A lone phenylalanine stands out among the leucines, acidic residues and other polar side chains that line one face of a DUF982 domain-containing protein from Phyllobacterium. That protein is our target, and the binder is a nanobody whose three variable loops are CDR1, CDR2 and CDR3.

Target: MQQRLLFQSVTITIDASGTTKNVDSVGEAALWLFEQSAVLDGEKFKLAKQACLDALDGKNTCTECRDAFIEAVKGAHVYVDERRL

Starting nanobody: QVQLVESGGGLVQAGDSLRLSCAASGRTSSITFAAWFRQAPGKEREFVAAILMSSGQTYYADSVRGRFTISKDNAKNTVNLRMNSLKSEDTAIYYCAAIVRFYDPSSGRYVPDSYWGQGTQVTVSS

A model of the two together, with the target as the first chain:
């Protein structure tokens, strides 16, 4: 079974040169969060990983996953404010 | 696209070990994340374990940490779940899932999808 779990885009920086990436799905958010596990830690990071797993499982909404993801990327200082785009 | 088929389920006794396999076919080089979920009768499906394909980094639910091991076998295109010290509460249908990213040249973006297998039954009698 194929599922698309989309949400309103969140822009983050992905390297030291300032390259950005738009994250607009639970799948993309999960990939970023799990890939960062060797470098990033903390309560909001753990909560965001769980929110993404819960959304894949249908226990969470995509919006709840997006909100938790935003908190994690703000804590990691890679969040790009949409108003400045 | 990607197709996932689970195997290795069965009836075992408490304390036994079992190995589940998730065979992937299709554009498997695009699989970036694979996971196992399970659903016991009358309960919601729950996360069990996950692996990032690029690094091999693993993640486990607290209820299975130390007992279950997720791994990948790139030669066979499988993701495996070795389950040790099985308990009756591990009885469930086990589902394999994957996150896949395809580059779409017409939109200039990666298209993220999730795929699910049909499940394999594990029954642990006490």
């Amino acid at each position: 079974m194929q599922q698309r779990l989309l949400f309103q885009s969140v822009t983050i920086t992905i390297d030291a040169s300032g390259t950005t990436k738009n994250v607009d799905s639970v799948g993309e958010a999960a990939l970023w969060l799990f890939e960062q596990s060797a470098v990033l830690d903390g309560e909001k990071f753990k909560l965001a990983k769980q929110a993404c797993l819960d959304a894949l499982d249908g226990k969470n909404t995509c919006t709840e996953c997006r909100d938790a993801f935003i908190e994690a990327v703000k804590g990691a200082h890679v969040y790009v404010d949409e108003r400045r785009l | 696209q990607v197709q996932l088929v689970e195997s290795g389920g069965g009836l075992v006794q408490a304390g036994d070990s079992l190995r589940l396999s998730c065979a992937a076919s299709g554009r498997t080089s695009s699989i970036t994340f694979a996971a196992w979920f399970r659903q016991a009768p009358g309960k919601e499906r729950e996360f069990v374990a996950a692996i990032l394909m690029s690094s091999g980094q693993t993640y486990y639910a607290d209820s299975v940490r130390g007992r279950f091991t997720i791994s990948k076998d790139n030669a066979k295109n499988t993701v495996n779940l070795r389950m040790n010290s099985l308990k009756s509460e591990d009885t469930a249908i086990y589902y394999c899932a994957a996150i896949v990213r395809f580059y779409d040249p017409s939109s200039g973006r990666y298209v993220p999808d999730s795929y699910w297998g049909q499940g394999t039954q594990v029954t642990v009698s006490s």

Every structure and binding effect described here is computed, and none is measured. Residues are numbered sequentially along each chain, without an antibody numbering scheme. Mutations are always in the nanobody, and each variant is compared with the parent sequence, meaning the best design so far. The first parent has no reliably predicted placement on the target.

Problem: What does Tyr59Thr do in CDR2?

Solution: It is predicted to be harmless, but no help either. Neither the aromatic ring nor the small polar threonine gives a trustworthy complex, and the parent sequence stays.

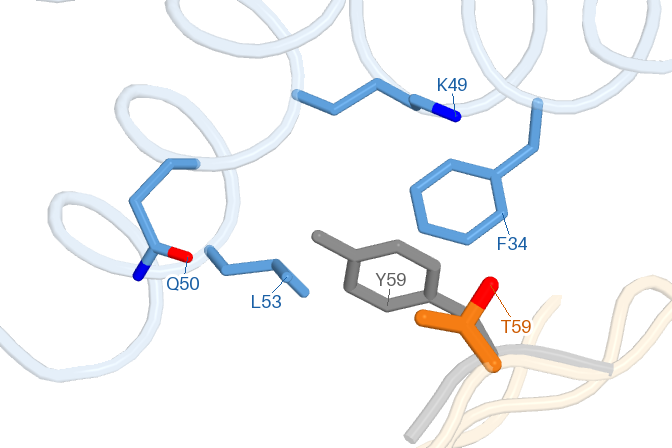
Tyr59Thr near target Phe34 and Leu53, with the old side chain in gray, the new one in orange and target residues in blue. Only one of the repeated predictions is pictured each time, with dashes for its possible hydrogen bonds; some don't hold up in repeat predictions, and the text doesn't count them.

Problem: How does Phe33Glu + Ser114Thr fare, with one mutation in CDR1 and one in CDR3?

Solution: The pair underperforms in silico and is dropped. It swaps a hydrophobic ring for a charge and adds a methyl group to a serine, but with the placement still uncertain, no contact explains the result.

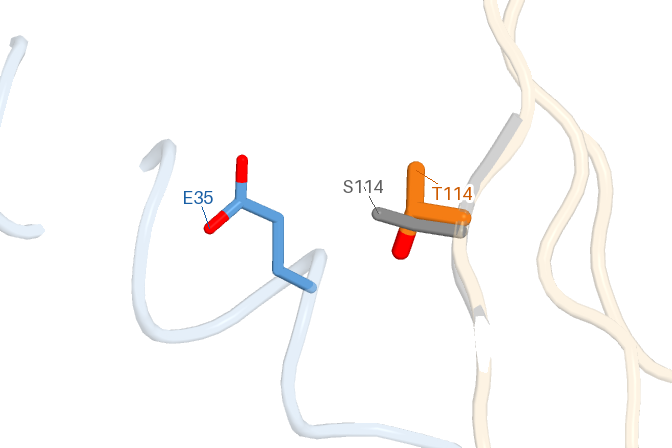
Ser114Thr near target Glu35, with the old binder laid onto the new pose.

Problem: What follows from Tyr115Thr at the end of CDR3?

Solution: Predicted binding is essentially unchanged. The nanobody remains unsettled with either residue, so this says little about what the position needs. Tyrosine stays.

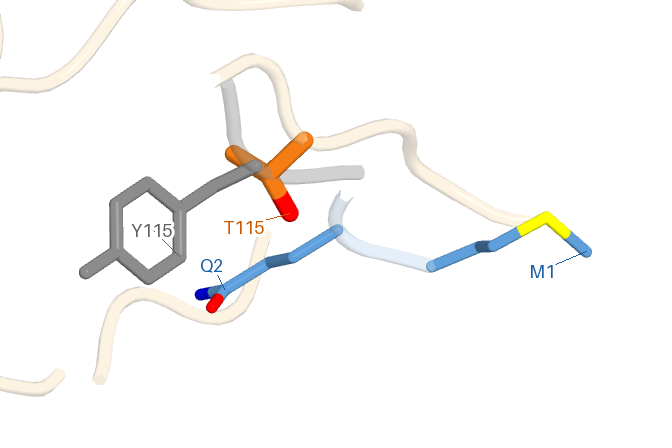
Tyr115Thr beside target Met1 and Gln2.

Problem: What happens with Phe33Gly in CDR1?

Solution: This mutation is predicted to be harmful and is discarded. Glycine removes the side chain and loosens the backbone. Either could matter, but there is no dependable interface to inspect.

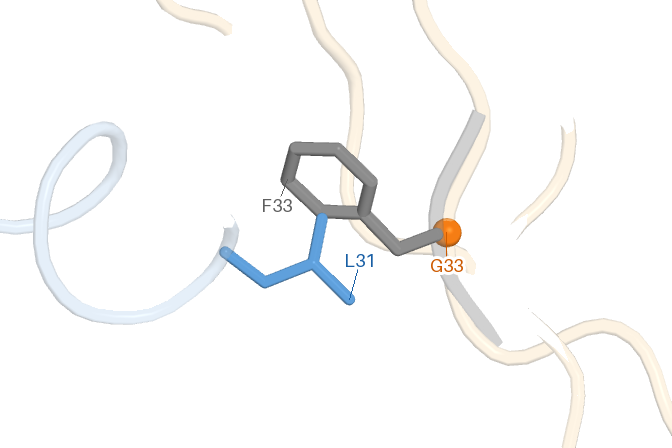
Phe33Gly near target Leu31, with the old binder laid onto the new pose.

Problem: What does Gln57Glu + Ser114Val do across CDR2 and CDR3?

Solution: The variant outperforms in silico and becomes the parent sequence. A credible complex now appears. Val114 forms a backbone-to-backbone hydrogen bond with Gln3, in the target's N-terminal strand, and rests against target Leu56. Valine favors extended backbones and is hydrophobic, so it plausibly suits both roles. Glu57 only grazes target Phe34 and Ala38. Since the mutations arrive together, neither can claim the gain.

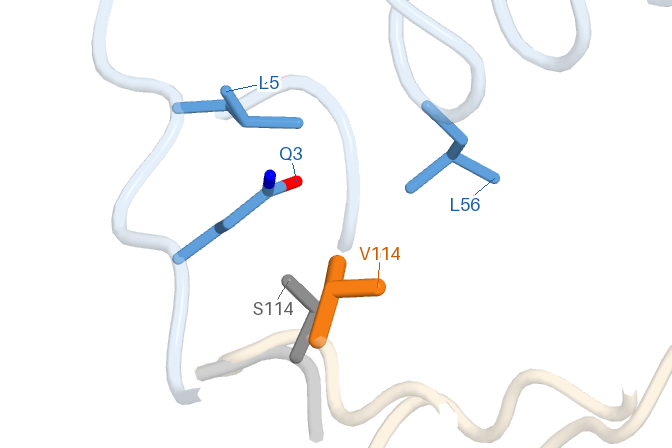
Ser114Val among target Gln3, Leu5 and Leu56.

Problem: How does Arg101Val + Val114Ser play out in CDR3?

Solution: It is predicted to weaken binding, and the parent stands. Arg101 has a salt bridge with target Glu28, though it also lies near the like charge of target Lys21. The variant removes that arginine along with the valine touching target Leu56, and the placement becomes doubtful again. Either loss could be responsible.

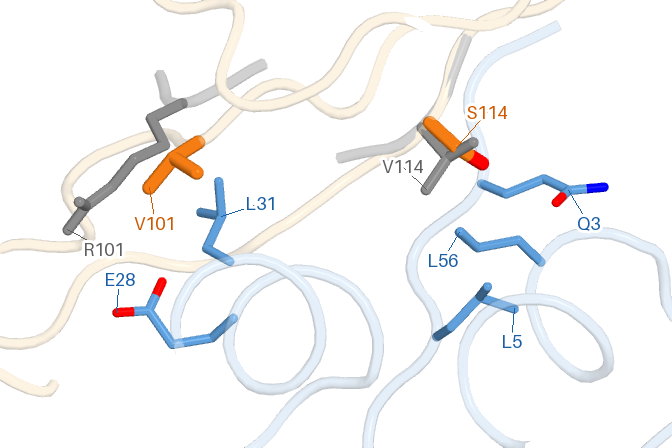
Val114Ser and Arg101Val with target Gln3, Glu28 and Leu56, the variant laid onto the earlier design's pose.

Problem: What is the effect of Val114Met?

Solution: Methionine underperforms in silico, so valine stays. The contacts with target Gln3 and Leu56 give way to an uncertain complex. Hydrophobicity alone seems insufficient: a compact, branched side chain may support this strand pairing better than a long, flexible one.

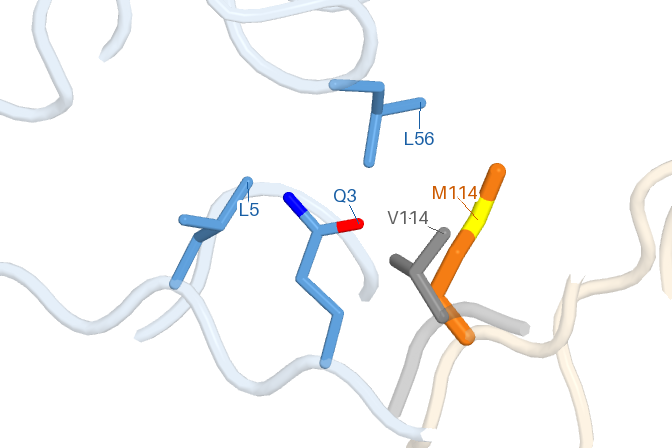
Val114Met among target Gln3, Leu5 and Leu56.

Problem: What comes of Thr32Val + Pro112Asp in CDR1 and CDR3?

Solution: The combination is predicted to be harmful and is set aside. In the parent, Thr32 brushes target Leu31, and Pro112 lies against target Gly27 and Glu28. The variant cannot be placed reliably. An aspartate beside Glu28 could be repelled, although the change at position 32 may also contribute.

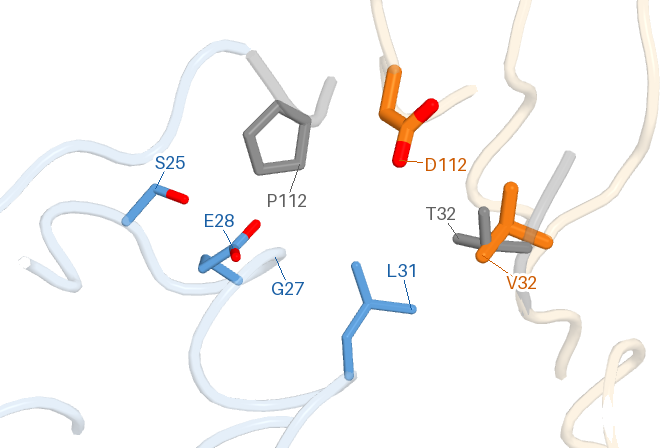
Pro112Asp and Thr32Val with target Gly27, Glu28 and Leu31, the variant laid onto the earlier design's pose.

Problem: How does the design respond to Tyr115Gln?

Solution: Predicted binding weakens, and tyrosine is retained. Its ring rests on target Gln2, while glutamine leaves the complex unresolved. A broad, flat side chain probably helps cover the target's strand. Threonine made no difference here earlier, but that parent had no settled interface to lose.

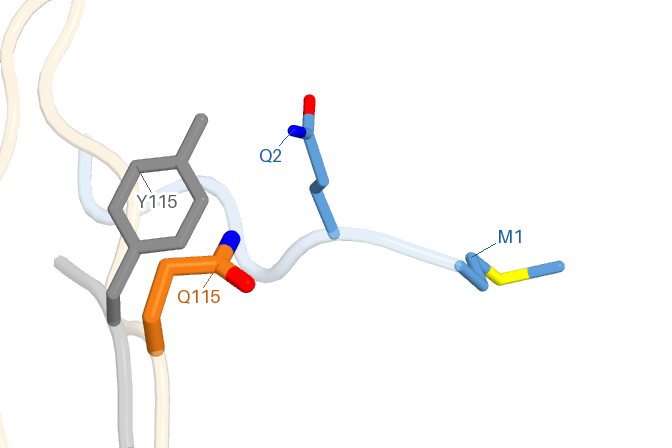
Tyr115Gln beside target Met1 and Gln2.

Problem: What does Tyr59Leu + Pro112Tyr bring to CDR2 and CDR3?

Solution: The pair is predicted to strengthen binding, and both mutations are carried forward. Tyr112 keeps proline's contacts with target Gly27 and Glu28 and also reaches Leu31. Glycine has no side chain, which may leave room for a ring against the helix. Leu59 still touches target Phe34, but gives up tyrosine's hydrogen bond to that residue's backbone and its contact with target Ser37.

Elsewhere, nanobody Ala50 meets target Phe34 and nanobody Val111 meets target Arg4. Nanobody Arg101 loses both its salt bridge to target Glu28 and its unfavorable closeness to Lys21. Better packing may outweigh the lost polar bonds, though the credit cannot be divided between the mutations.

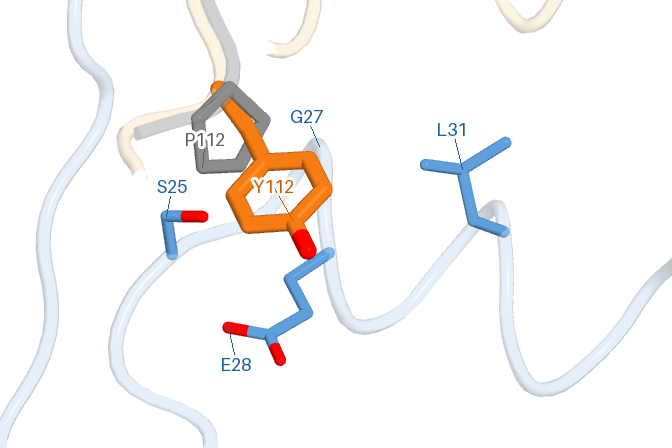
Pro112Tyr with target Gly27, Glu28 and Leu31.

Problem: Where does Tyr112His + Tyr115Gly take CDR3?

Solution: It underperforms badly in silico and is not kept. One tyrosine covers target Gly27, Glu28 and Leu31, and the other lies on target Gln2. With both replaced, no convincing complex remains. Lost packing is a likely cause, but this variant cannot say which ring matters more.

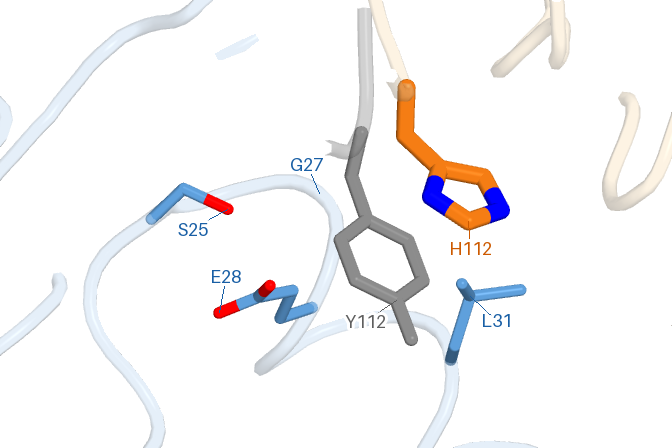
Tyr112His with target Gly27, Glu28 and Leu31.

Problem: What does Asp104Glu change in CDR3?

Solution: It is predicted to be helpful and joins the parent sequence. Aspartate makes only glancing contact with target Arg4, whereas glutamate forms a salt bridge with it. The charge is the same, so the extra methylene probably supplies the necessary reach.

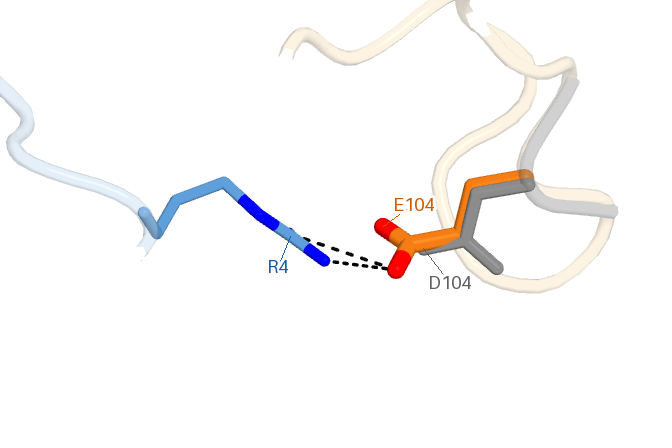
Asp104Glu beside target Arg4.

Problem: What about Phe102Tyr in the same loop?

Solution: Tyrosine outperforms phenylalanine in silico and is adopted. The original ring just skims target Arg4, while the new residue hydrogen bonds to it. The added hydroxyl appears to turn a marginal contact into a specific one without sacrificing the ring.

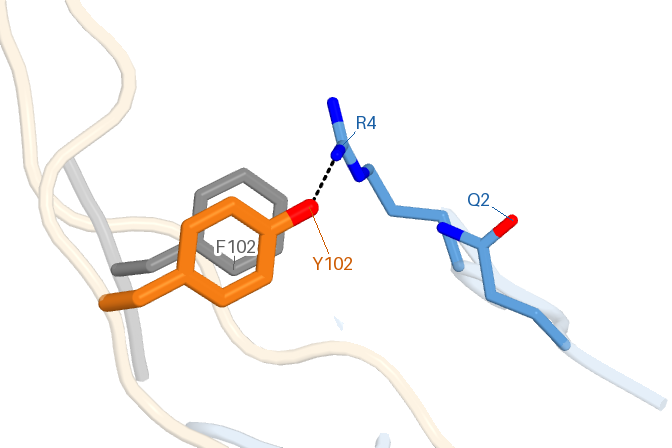
Phe102Tyr beside target Gln2 and Arg4.

Problem: How does Tyr102Leu compare?

Solution: Leucine is predicted to weaken binding sharply, so Tyr102 stays. The hydrogen bond to target Arg4 disappears, and leucine finds no lasting partner. Nanobody Trp116 also loses contact with target Asp57. Taken with the phenylalanine result, this suggests that the position needs both length and a polar tip.

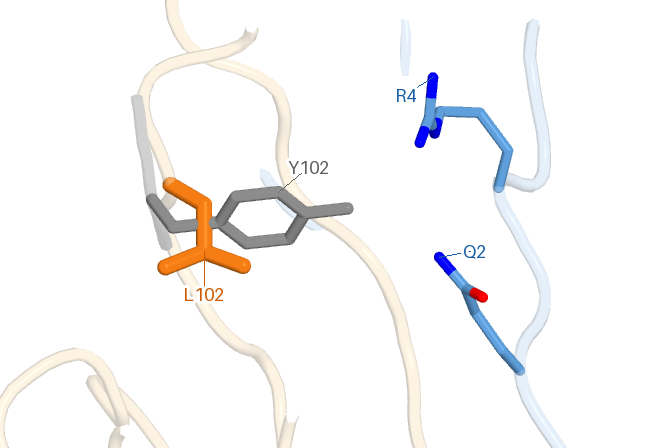
Tyr102Leu beside target Gln2 and Arg4.

Problem: What does Tyr112His do on its own?

Solution: It is predicted to be very harmful, and the parent is unchanged. Histidine still touches target Glu28 and Leu31 but no longer covers Gly27. The smaller, more polar ring seems to fit this helix less well. Because Tyr115 is intact this time, the loss traces to position 112.

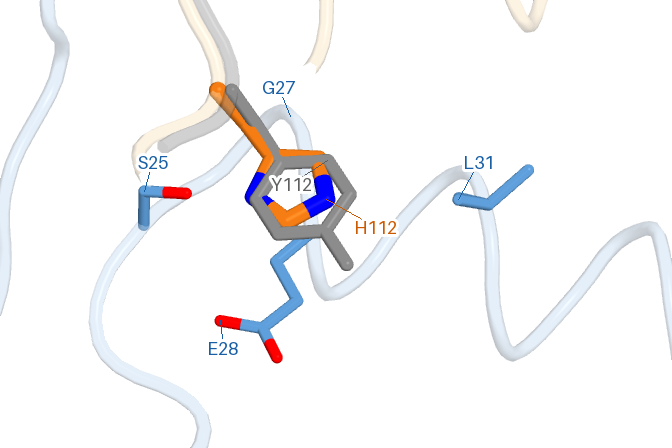
Tyr112His with target Gly27, Glu28 and Leu31.

Problem: What is the result of Phe33Ala in CDR1?

Solution: Alanine falls far behind in silico and is rejected. Nanobody Phe33 sits against target Phe34, and trimming it to a methyl group leaves the placement in doubt. The two rings probably form a hydrophobic anchor, an idea consistent with the earlier glycine and glutamate variants.

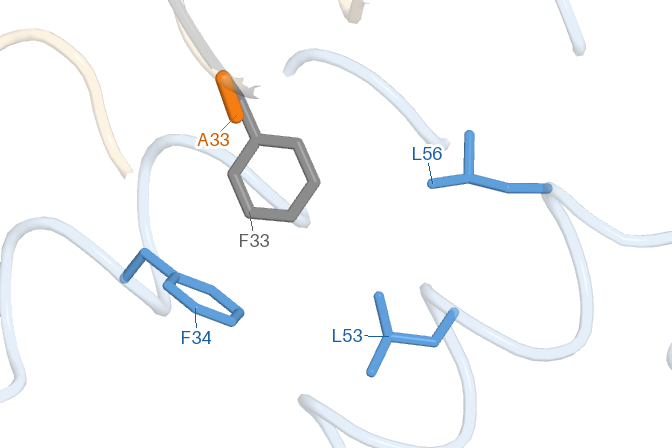
Phe33Ala near target Phe34, Leu53 and Leu56, the variant laid onto the earlier design's pose.

Problem: What does Glu57Gln do in CDR2?

Solution: Restoring the original residue is predicted to weaken binding greatly, so glutamate remains. Nanobody Glu57 lies against target Ser37, whereas glutamine only brushes Phe34, Ser37 and Ala38. Nanobody Trp116 also parts from target Asp57. The glutamate matters in this parent, but it has no salt bridge, and the contacts do not explain so large an effect.

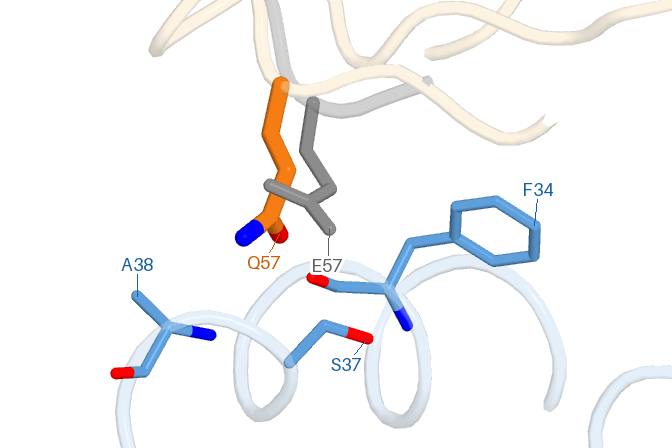
Glu57Gln near target Phe34, Ser37 and Ala38.

Problem: How does Phe33Met fare in CDR1?

Solution: This variant underperforms by a wide margin in silico and is dropped. Methionine still touches target Phe34, but other contacts shift. Nanobody Glu57 leaves target Ser37, nanobody Trp116 leaves target Asp57, and nanobody Glu44 meets target Lys59. A rigid ring may seat the whole binder in a way that a flexible hydrophobic chain cannot.

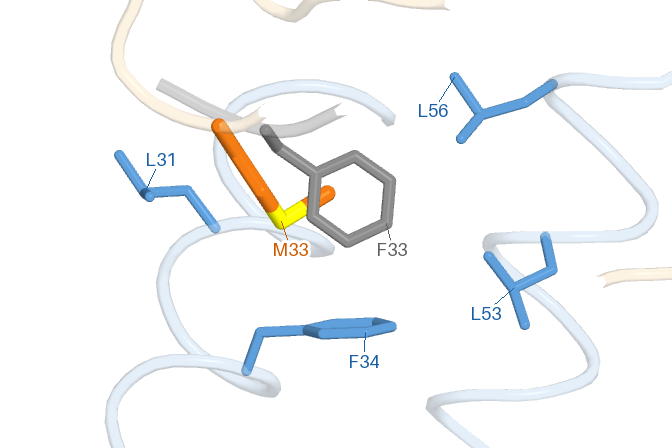
Phe33Met among target Leu31, Phe34, Leu53 and Leu56.

Problem: What follows from Thr32Asn + Ile99Leu in CDR1 and CDR3?

Solution: The pair is predicted to be severely harmful, and the parent holds. Thr32 contacts target Leu31 and Ile99 contacts target Gly27, but the variant has no reliable placement. Both mutations remove a branch next to the backbone, which may spoil a close fit against the helix. Their separate effects are unknown.

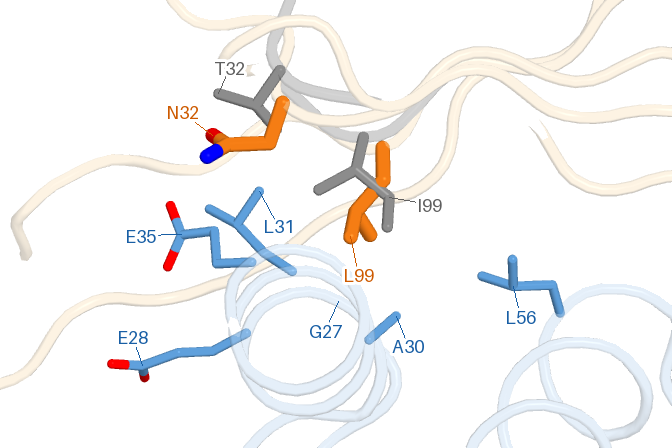
Ile99Leu and Thr32Asn with target Gly27, Glu28 and Leu31, the variant laid onto the earlier design's pose.

The best design overall carries Gln57Glu + Tyr59Leu + Phe102Tyr + Asp104Glu + Pro112Tyr + Ser114Val. It far outperforms the starting nanobody in silico, and its interface is predicted with confidence.

Final nanobody: QVQLVESGGGLVQAGDSLRLSCAASGRTSSITFAAWFRQAPGKEREFVAAILMSSGETLYADSVRGRFTISKDNAKNTVNLRMNSLKSEDTAIYYCAAIVRYYEPSSGRYVYDVYWGQGTQVTVSS

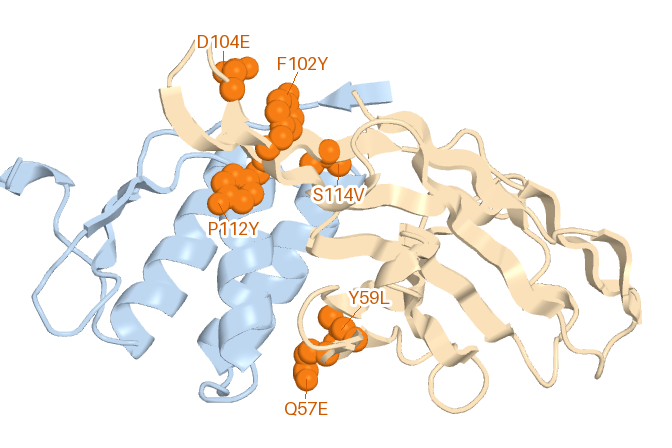
The final complex, with the target in pale blue, the binder in pale orange and side chains that differ from the start as orange spheres.

So what does this target want? Around its Phe34, the predictions favor a hydrophobic cluster of nanobody Phe33, Ala50, Leu52 and Leu59, with glutamate at nearby position 57. Along the helix bearing target Gly27 and Leu31, they favor a large ring at nanobody position 112, and keeping Thr32 and Ile99.

Target Arg4 is best served in the models by polar partners with enough reach: nanobody Tyr102 and Glu104, alongside a salt bridge from Asp113. The target's N-terminal strand pairs with the nanobody backbone at Val114 and Trp116, and the favored side chains there are a compact valine at 114 and a tyrosine at 115. Salt bridges from nanobody Arg109 to target Asp24 and from Arg45 to target Asp57 add to the modelled interface, as does framework packing by Phe37 and Phe47, though no variant tests these.

The predictions argue against replacing the nanobody's aromatic rings at 33, 112 and 115 with smaller or more flexible groups, against methionine at 114, and against removing the charge at 57. They also disfavor side chains at 102 and 104 that cannot bond with target Arg4. Similar chemistry is often not enough here, because predicted binding turns on a single methylene, hydroxyl or charge.